A binder for this site on the Bacillaceae RNA polymerase sigma factor had to cover aromatic and aliphatic side chains spread over helices and loops, while accommodating the charged groups and exposed backbone among them. Burying nonpolar surface is generally favorable, but a polar group that loses its water needs a new partner. All structures here were modelled rather than measured, so every effect on binding should be read as a prediction.

Target sequence: MNSRYQVMVELYEGFLLYARNWSNEWNMSNQIGLSPSHILILELLENQSLRPSSLAACLHITTGGITGLTNKLVKDGLVDRKPLIEDRRAIGLYITSAGKAMLKKAREQKYQQMQKMFGVLTDSELIQLKQMILKLNRAD

Starting sequence of the 93-residue minibinder: MLFFNPTLIVRRLRKELKGEEGDKIYIKLLRILIDWLLMWFGEEEGIDLAIEELEKFKKTAKPEARKKAEKQIKKLEEMKKELEEAEKKEEES

At the start, the binder's first helix lay against target Tyr12, Phe15 and Leu16. Its second helix ran from target Glu13 past Arg20 to Ser35, Pro36 and Ser37, and its third reached target Ile61, Gly68 and Leu69. Each round changed the best design so far, called the baseline, and was compared with it.

## Round 1: Trp36→Phe, Met39→Gly, Leu49→Phe

In the binder's second helix, Trp36 had rested on target Ala19 and Arg20 and hydrogen-bonded to Ser23, while Met39 had touched target Ser23 and Asn24 and bonded through its backbone to Asn27. Leu49, in the third helix, had met target Ile61. With Phe, Gly and Phe in their places, the modelled interface improved, and this became the baseline.

Phe36 kept the packing without the hydrogen bond, Gly39 kept only the backbone bond, and Phe49 added target Gly65. Binder Phe3 and Asn5 each lost a contact. The broader ring at 49 may have outweighed these losses, but no change was tested alone.

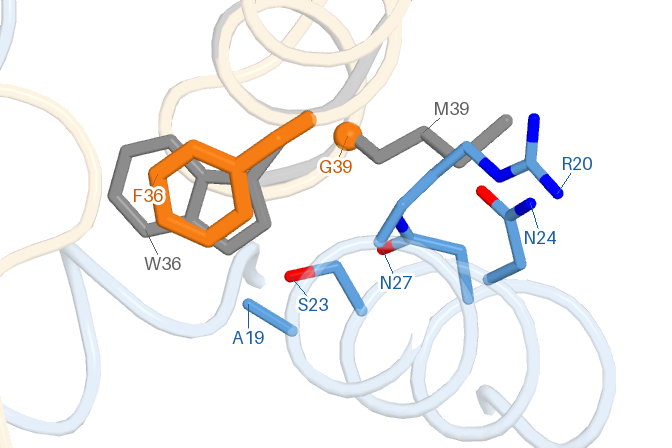
Met39→Gly and Trp36→Phe, with old side chains gray, new ones orange, and target Ala19, Arg20, Ser23, Asn24 and Asn27 blue. The close-ups each come from a single predicted structure, whose polar contacts are dashed; a bond that most other predictions lack is treated as absent in the text.

## Round 2: Gly42→Met

Gly42, in the loop after the binder's second helix, had only grazed target Ser35. The methionine variant scored far below the baseline and could not be placed reliably on the target. Glycine permits backbone angles that strain other residues, so this turn may have needed its flexibility or its small size.

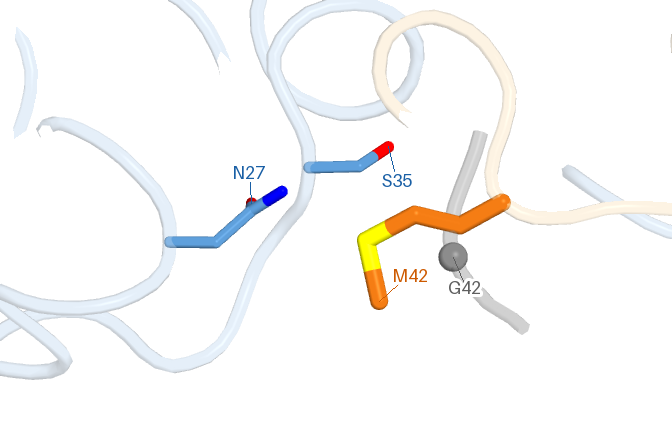
Gly42→Met beside target Asn27 and Ser35.

## Round 3: Pro6→Met, Glu16→Gln, Trp40→Met

In the binder's first helix, Pro6 had brushed target Leu16 and Ala19, and Glu16 had brushed target Tyr5. Trp40, in the second, had lain against target Trp22, Pro36 and Ser37, with backbone hydrogen bonds to Ser35 and Ser37. Predicted affinity was much lower after the three changes.

No dependable binding arrangement emerged. Losing the well-packed indole was a plausible cause, although this round could not separate it from the other changes.

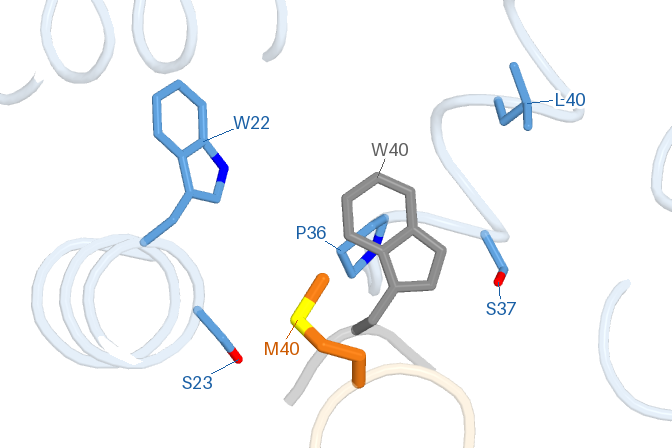
Trp40→Met with target Trp22, Pro36 and Ser37.

## Round 4: Leu2→Glu, Phe36→Gly, Gly39→Tyr

Leu2, in the binder's opening loop, had touched target Ala19 and Trp22. On the second helix, Phe36 had covered target Ala19 and Arg20, and the Gly39 backbone had bonded to target Asn27. The combination scored far below the baseline.

Its position on the target was uncertain. Charge near nonpolar surface, a gap and a weakened helix at 36, or crowding at 39 could each have contributed.

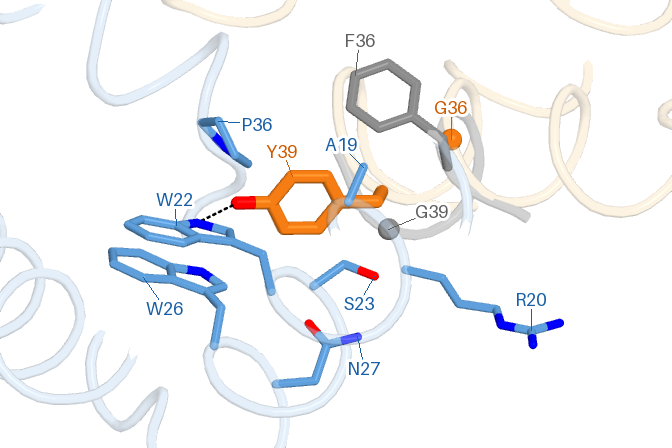
Gly39→Tyr and Phe36→Gly among target Ala19, Arg20, Trp22, Ser23 and Asn27.

## Round 5: Phe49→Tyr

This change added a hydroxyl to the binder's third-helix ring, which had sat against target Ile61 and Gly65. The modelled interface deteriorated.

Tyr49 still touched target Ile61 and gained a hydrogen bond to the His60 backbone, but left Gly65. The new bond probably failed to repay the lost packing and the cost of stripping water from the hydroxyl.

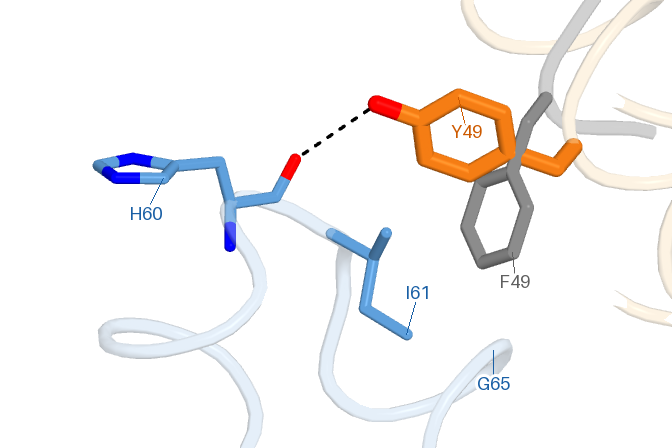
Phe49→Tyr near target His60, Ile61 and Gly65.

## Round 6: Phe4→Gln, Leu17→Phe, Phe36→Ile

The binder's loop residues Phe4 and Leu17 had contacted target Phe15 and Tyr5, respectively, and its helical Phe36 had contacted target Ala19 and Arg20. Together, the replacements gave lower predicted affinity.

Gln4 had no stable partner, whereas Phe17 added target Val9 and Tyr12 and Ile36 added target Leu16. Elsewhere the binder's opening loop gained contacts, while its Ile9 and Val10 lost some. Removing the ring at 4 may have cost more than the additions returned, but its effect was not isolated.

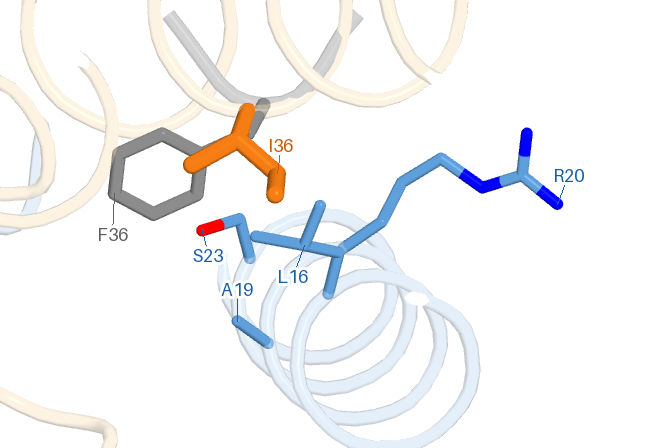
Phe36→Ile with target Leu16, Ala19, Arg20 and Ser23.

## Round 7: Val10→Ala

Val10, in the binder's first helix, had leaned on target Leu16. Trimmed to alanine, the design scored below the baseline. Ala10 made no lasting contact, suggesting that a methyl group was too short for this nonpolar patch. A new hydrogen bond from binder Glu16 to target Tyr12 evidently did not compensate.

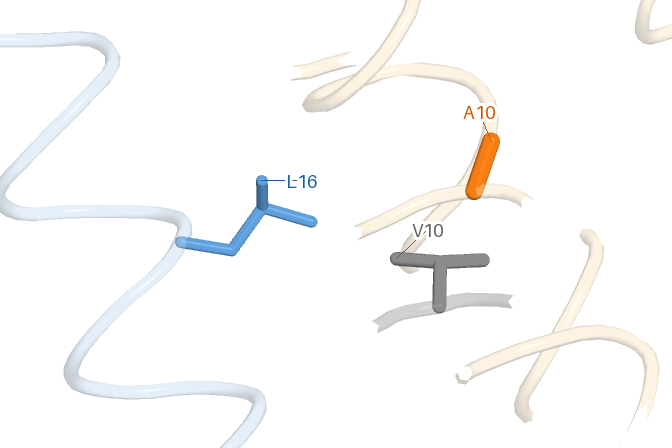
Val10→Ala opposite target Leu16.

## Round 8: Phe41→Gly

At the end of the binder's second helix, Phe41 had bridged target Ser37, Ile61 and Leu69. Without its side chain, predicted affinity was far lower, and the complex could not be modelled with confidence. The ring probably tied separate stretches of the target to the binder, and glycine may also have loosened the helix.

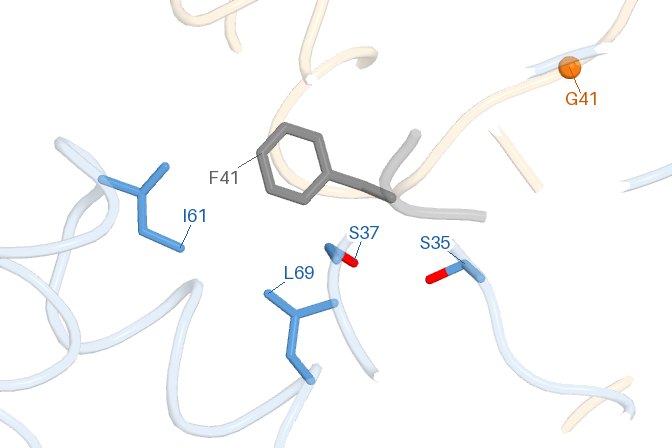
Phe41→Gly, with the variant overlaid on the earlier design's pose, near target Ser35, Ser37, Ile61 and Leu69.

## Round 9: Arg12→Lys

Arg12, in the binder's first helix, had made no persistent contact with the target. Lysine preserved its positive charge. The variant scored far above the baseline and replaced it.

Lys12 lay against target Leu136 and hydrogen-bonded to its backbone. The binder shifted, bringing its Leu8 to target Asn137, its Val10 to target Phe15, and its Arg11 into a hydrogen bond with the backbone of target His60. Binder Ile9 left target Tyr12, and binder Lys28 lost its salt bridge to target Glu13. Lysine's compact ammonium group may have fitted a backbone carbonyl better than arginine's broad tip, favoring this new seating.

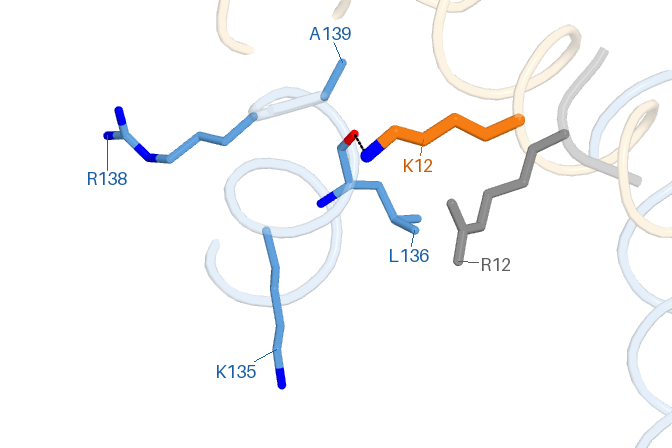
Arg12→Lys beside target Lys135, Leu136, Arg138 and Ala139.

## Round 10: Pro6→Leu

In the new baseline, Pro6 at the start of the binder's first helix had rested on target Phe15. Leucine gave much lower predicted affinity and left no trustworthy placement. Proline often suits the beginning of a helix, so its rigidity may have mattered more than extra nonpolar surface. The methionine variant in round 3 was consistent with this.

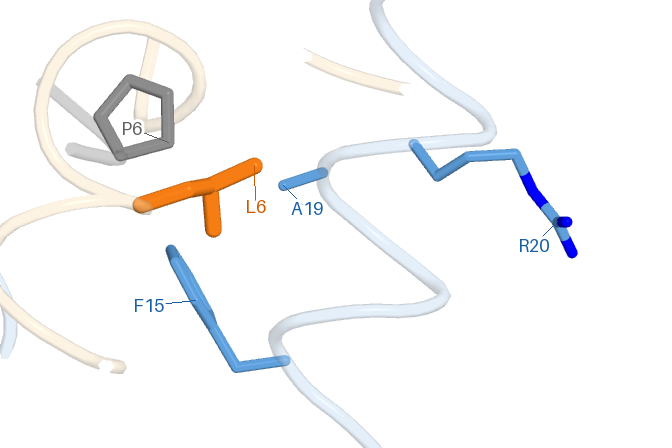
Pro6→Leu, with the variant overlaid on the earlier design's pose, near target Phe15, Ala19 and Arg20.

## Round 11: Trp40→Leu

Binder Trp40, which had covered target Trp22, Pro36 and Ser37, was now changed alone. The result was far inferior by the score, with no well-defined complex. Like methionine, leucine is hydrophobic but lacks a broad, flat face. The indole may have been needed both for packing and to hold the binder's backbone within bonding reach of target Ser35 and Ser37.

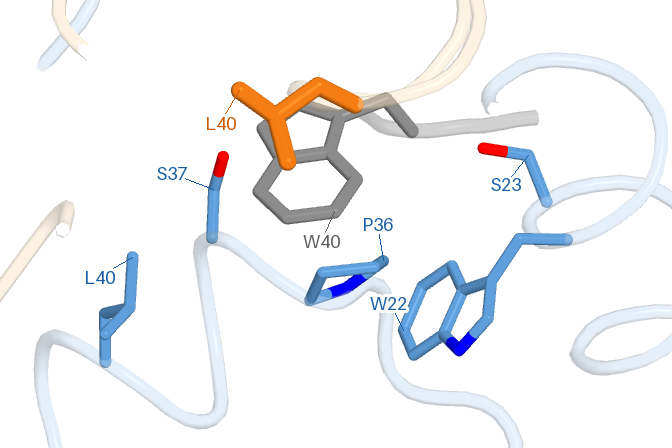
Trp40→Leu among target Trp22, Ser23, Pro36, Ser37 and Leu40.

## Round 12: Ile25→Val

Ile25, in the binder's second helix, had touched target Val9. When it was shortened by one carbon, the modelled interface deteriorated sharply.

Val25 lost that contact and the binder moved. Its Ile9 and Lys28 regained their earlier partners, but its Pro6 and Ile9 left target Phe15, and its Leu8 left target Asn137. Isoleucine's reach may have supported the seating adopted in round 9.

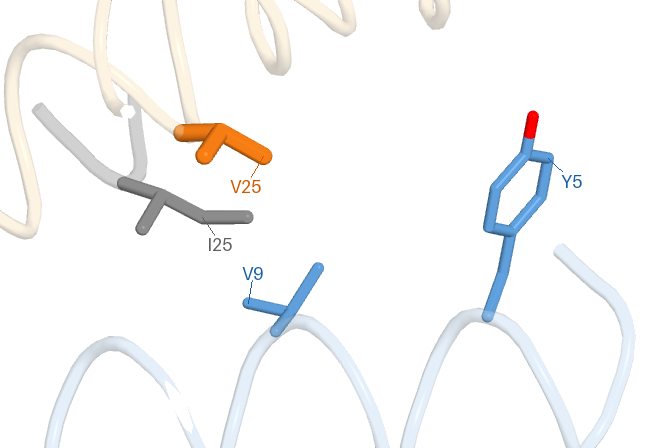
Ile25→Val near target Tyr5 and Val9.

## Round 13: Leu2→Phe

Leu2, in the binder's opening loop, had no regular target partner in this baseline. With phenylalanine there, predicted affinity was much lower. The ring found no partner either, and binder Lys12 lost its hydrogen bond to target Leu136. That loss may have mattered, but the contacts did not explain how it arose.

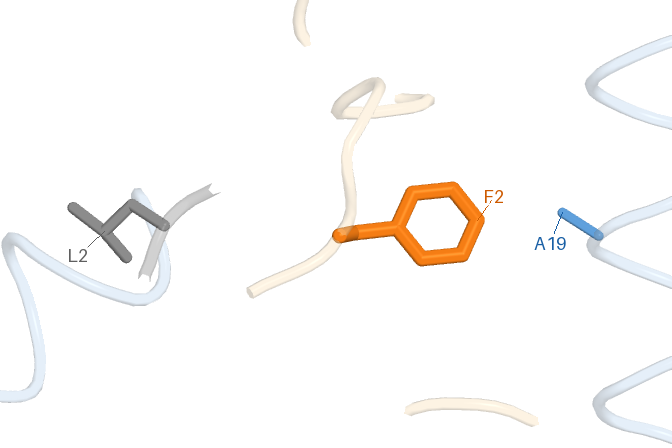
Leu2→Phe near target Ala19, with the old binder overlaid on the new pose.

## Round 14: Val10→Leu

By now, Val10 in the binder's first helix touched both Phe15 and Leu16 of the target. The larger leucine scored far below it.

Leu10 instead met target Tyr12, through packing and a backbone hydrogen bond. Its neighbors gained some contacts but lost others with target Phe15, Asn137 and the His60 backbone. Taken with the alanine result, this suggested a narrow preference for valine's size and shape.

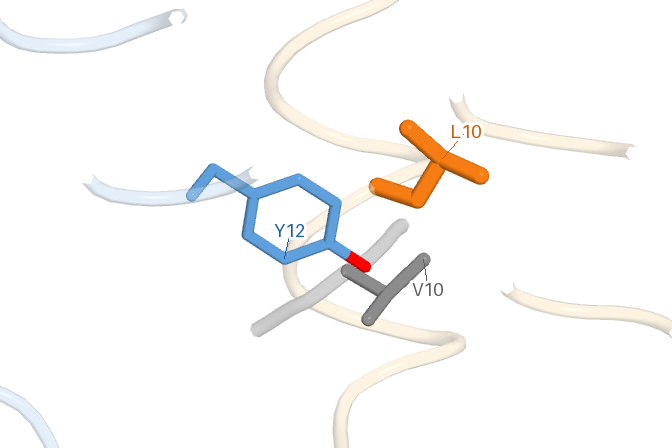
Val10→Leu beside target Tyr12, with the old binder overlaid on the new pose.

## Round 15: Glu45→Asp

Glu45, in the binder's third helix, had lain over target Gly68 and Leu69. Aspartate offered the same charge on a shorter chain and proved markedly inferior by the score.

Asp45 kept both neighbors, but the binder shifted. Despite gains elsewhere, its Pro6 and Val10 left target Phe15 and its Leu8 left target Asn137. Shorter reach or aspartate's weaker helix preference might have been responsible, though the local contacts gave no answer.

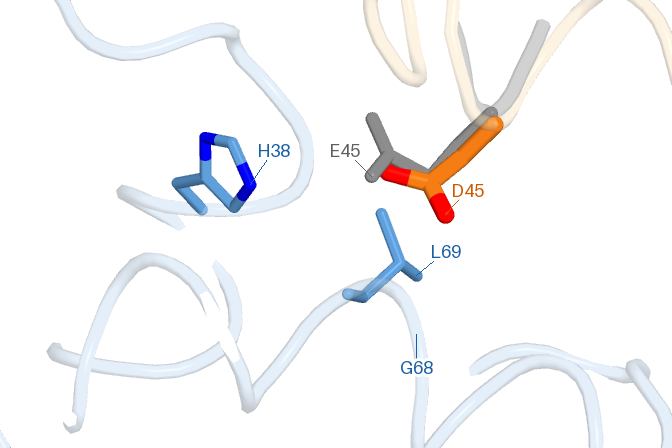
Glu45→Asp with target His38, Gly68 and Leu69.

## Round 16: Glu16→Arg

Glu16, late in the binder's first helix, had contacted target Met8. On reversal of its charge, the modelled interface deteriorated greatly.

Arg16 met target Tyr5 instead, with packing and a backbone hydrogen bond. The binder shifted, recovering the salt bridge to target Glu13 but again giving up contacts with Phe15 and Asn137. The longer, positive side chain may have gained a local partner at the expense of the overall fit.

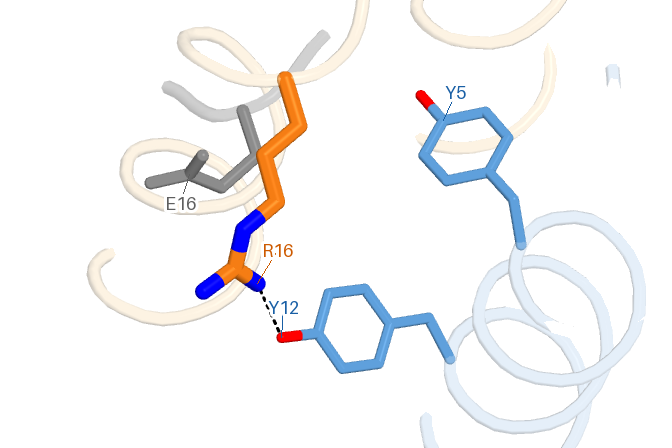
Glu16→Arg near target Tyr5 and Tyr12, with the old binder overlaid on the new pose.

## Round 17: Leu2→Asp

The binder's unengaged loop residue Leu2 was exchanged for an acidic one. The variant scored about level with the baseline and was not carried forward. Asp2 formed a salt bridge with target Arg138, and binder Phe3 reached target Leu40. Competition from water and the cost of ordering a flexible end may have cancelled these gains.

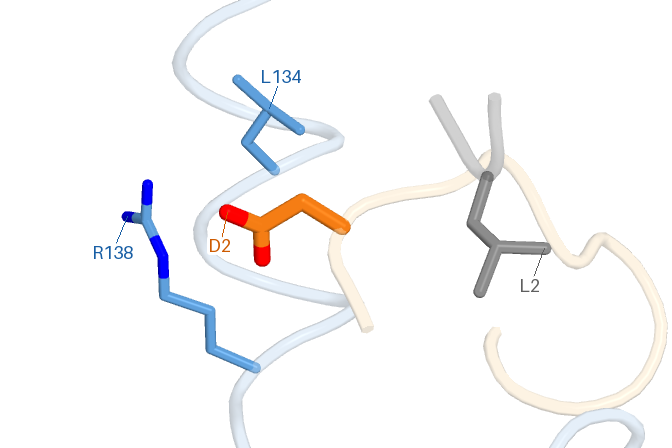
Leu2→Asp near target Leu134 and Arg138, with the old binder overlaid on the new pose.

## Round 18: Leu29→Asn

Leu29, in the binder's second helix, had sat against target Tyr12 and Glu13. Predicted affinity was higher with asparagine, and the change was kept.

Asn29 retained both contacts and hydrogen-bonded to target Glu13, which also recovered its salt bridge with binder Lys28. An amide probably suited the neighboring carboxylate better than a hydrocarbon did. Unlike in round 5, the new hydrogen bond cost no packing partner.

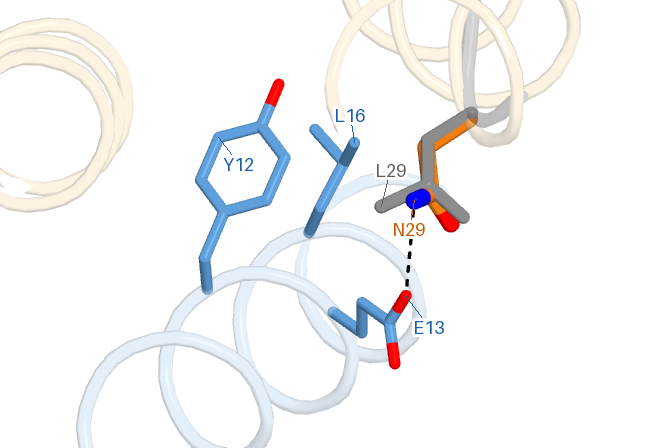
Leu29→Asn with target Tyr12, Glu13 and Leu16.

## The resulting design and its lessons

The best design combined Trp36→Phe, Met39→Gly, Leu49→Phe, Arg12→Lys and Leu29→Asn. It scored far above the start, and its interface was predicted with confidence.

Final sequence: MLFFNPTLIVRKLRKELKGEEGDKIYIKNLRILIDFLLGWFGEEEGIDFAIEELEKFKKTAKPEARKKAEKQIKKLEEMKKELEEAEKKEEES

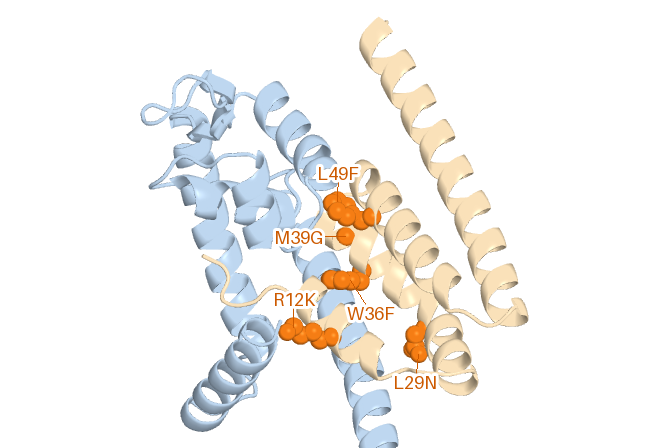
The whole final complex, with the target pale blue, the binder pale orange and side chains that differ from the start as orange spheres.

The predictions favored closely fitted nonpolar side chains on the binder: Pro6 and Val10 at the patch formed by target Phe15 and Leu16, Ile25 at target Val9, and the aromatic Trp40 and Phe41 around target Ser37. At binder position 49, facing target Ile61 and Gly65, phenylalanine was preferred to tyrosine. Binder Phe36 and Gly39 were supported only as part of a combination.

Among the binder's polar residues, the models favored Lys12 at the backbone of target Leu136 and Ala139, a hydrogen-bond donor such as Asn29 beside target Glu13, and glutamate over the alternatives tried at 16 and 45. They argued against removing the rings at 40 and 41, adding bulk at binder Gly42 or Leu2, and resizing well-fitted side chains by even one carbon. Added hydrogen bonds and salt bridges were not enough in themselves, and the favored design made them while keeping its first helix seated against target Phe15 and Asn137.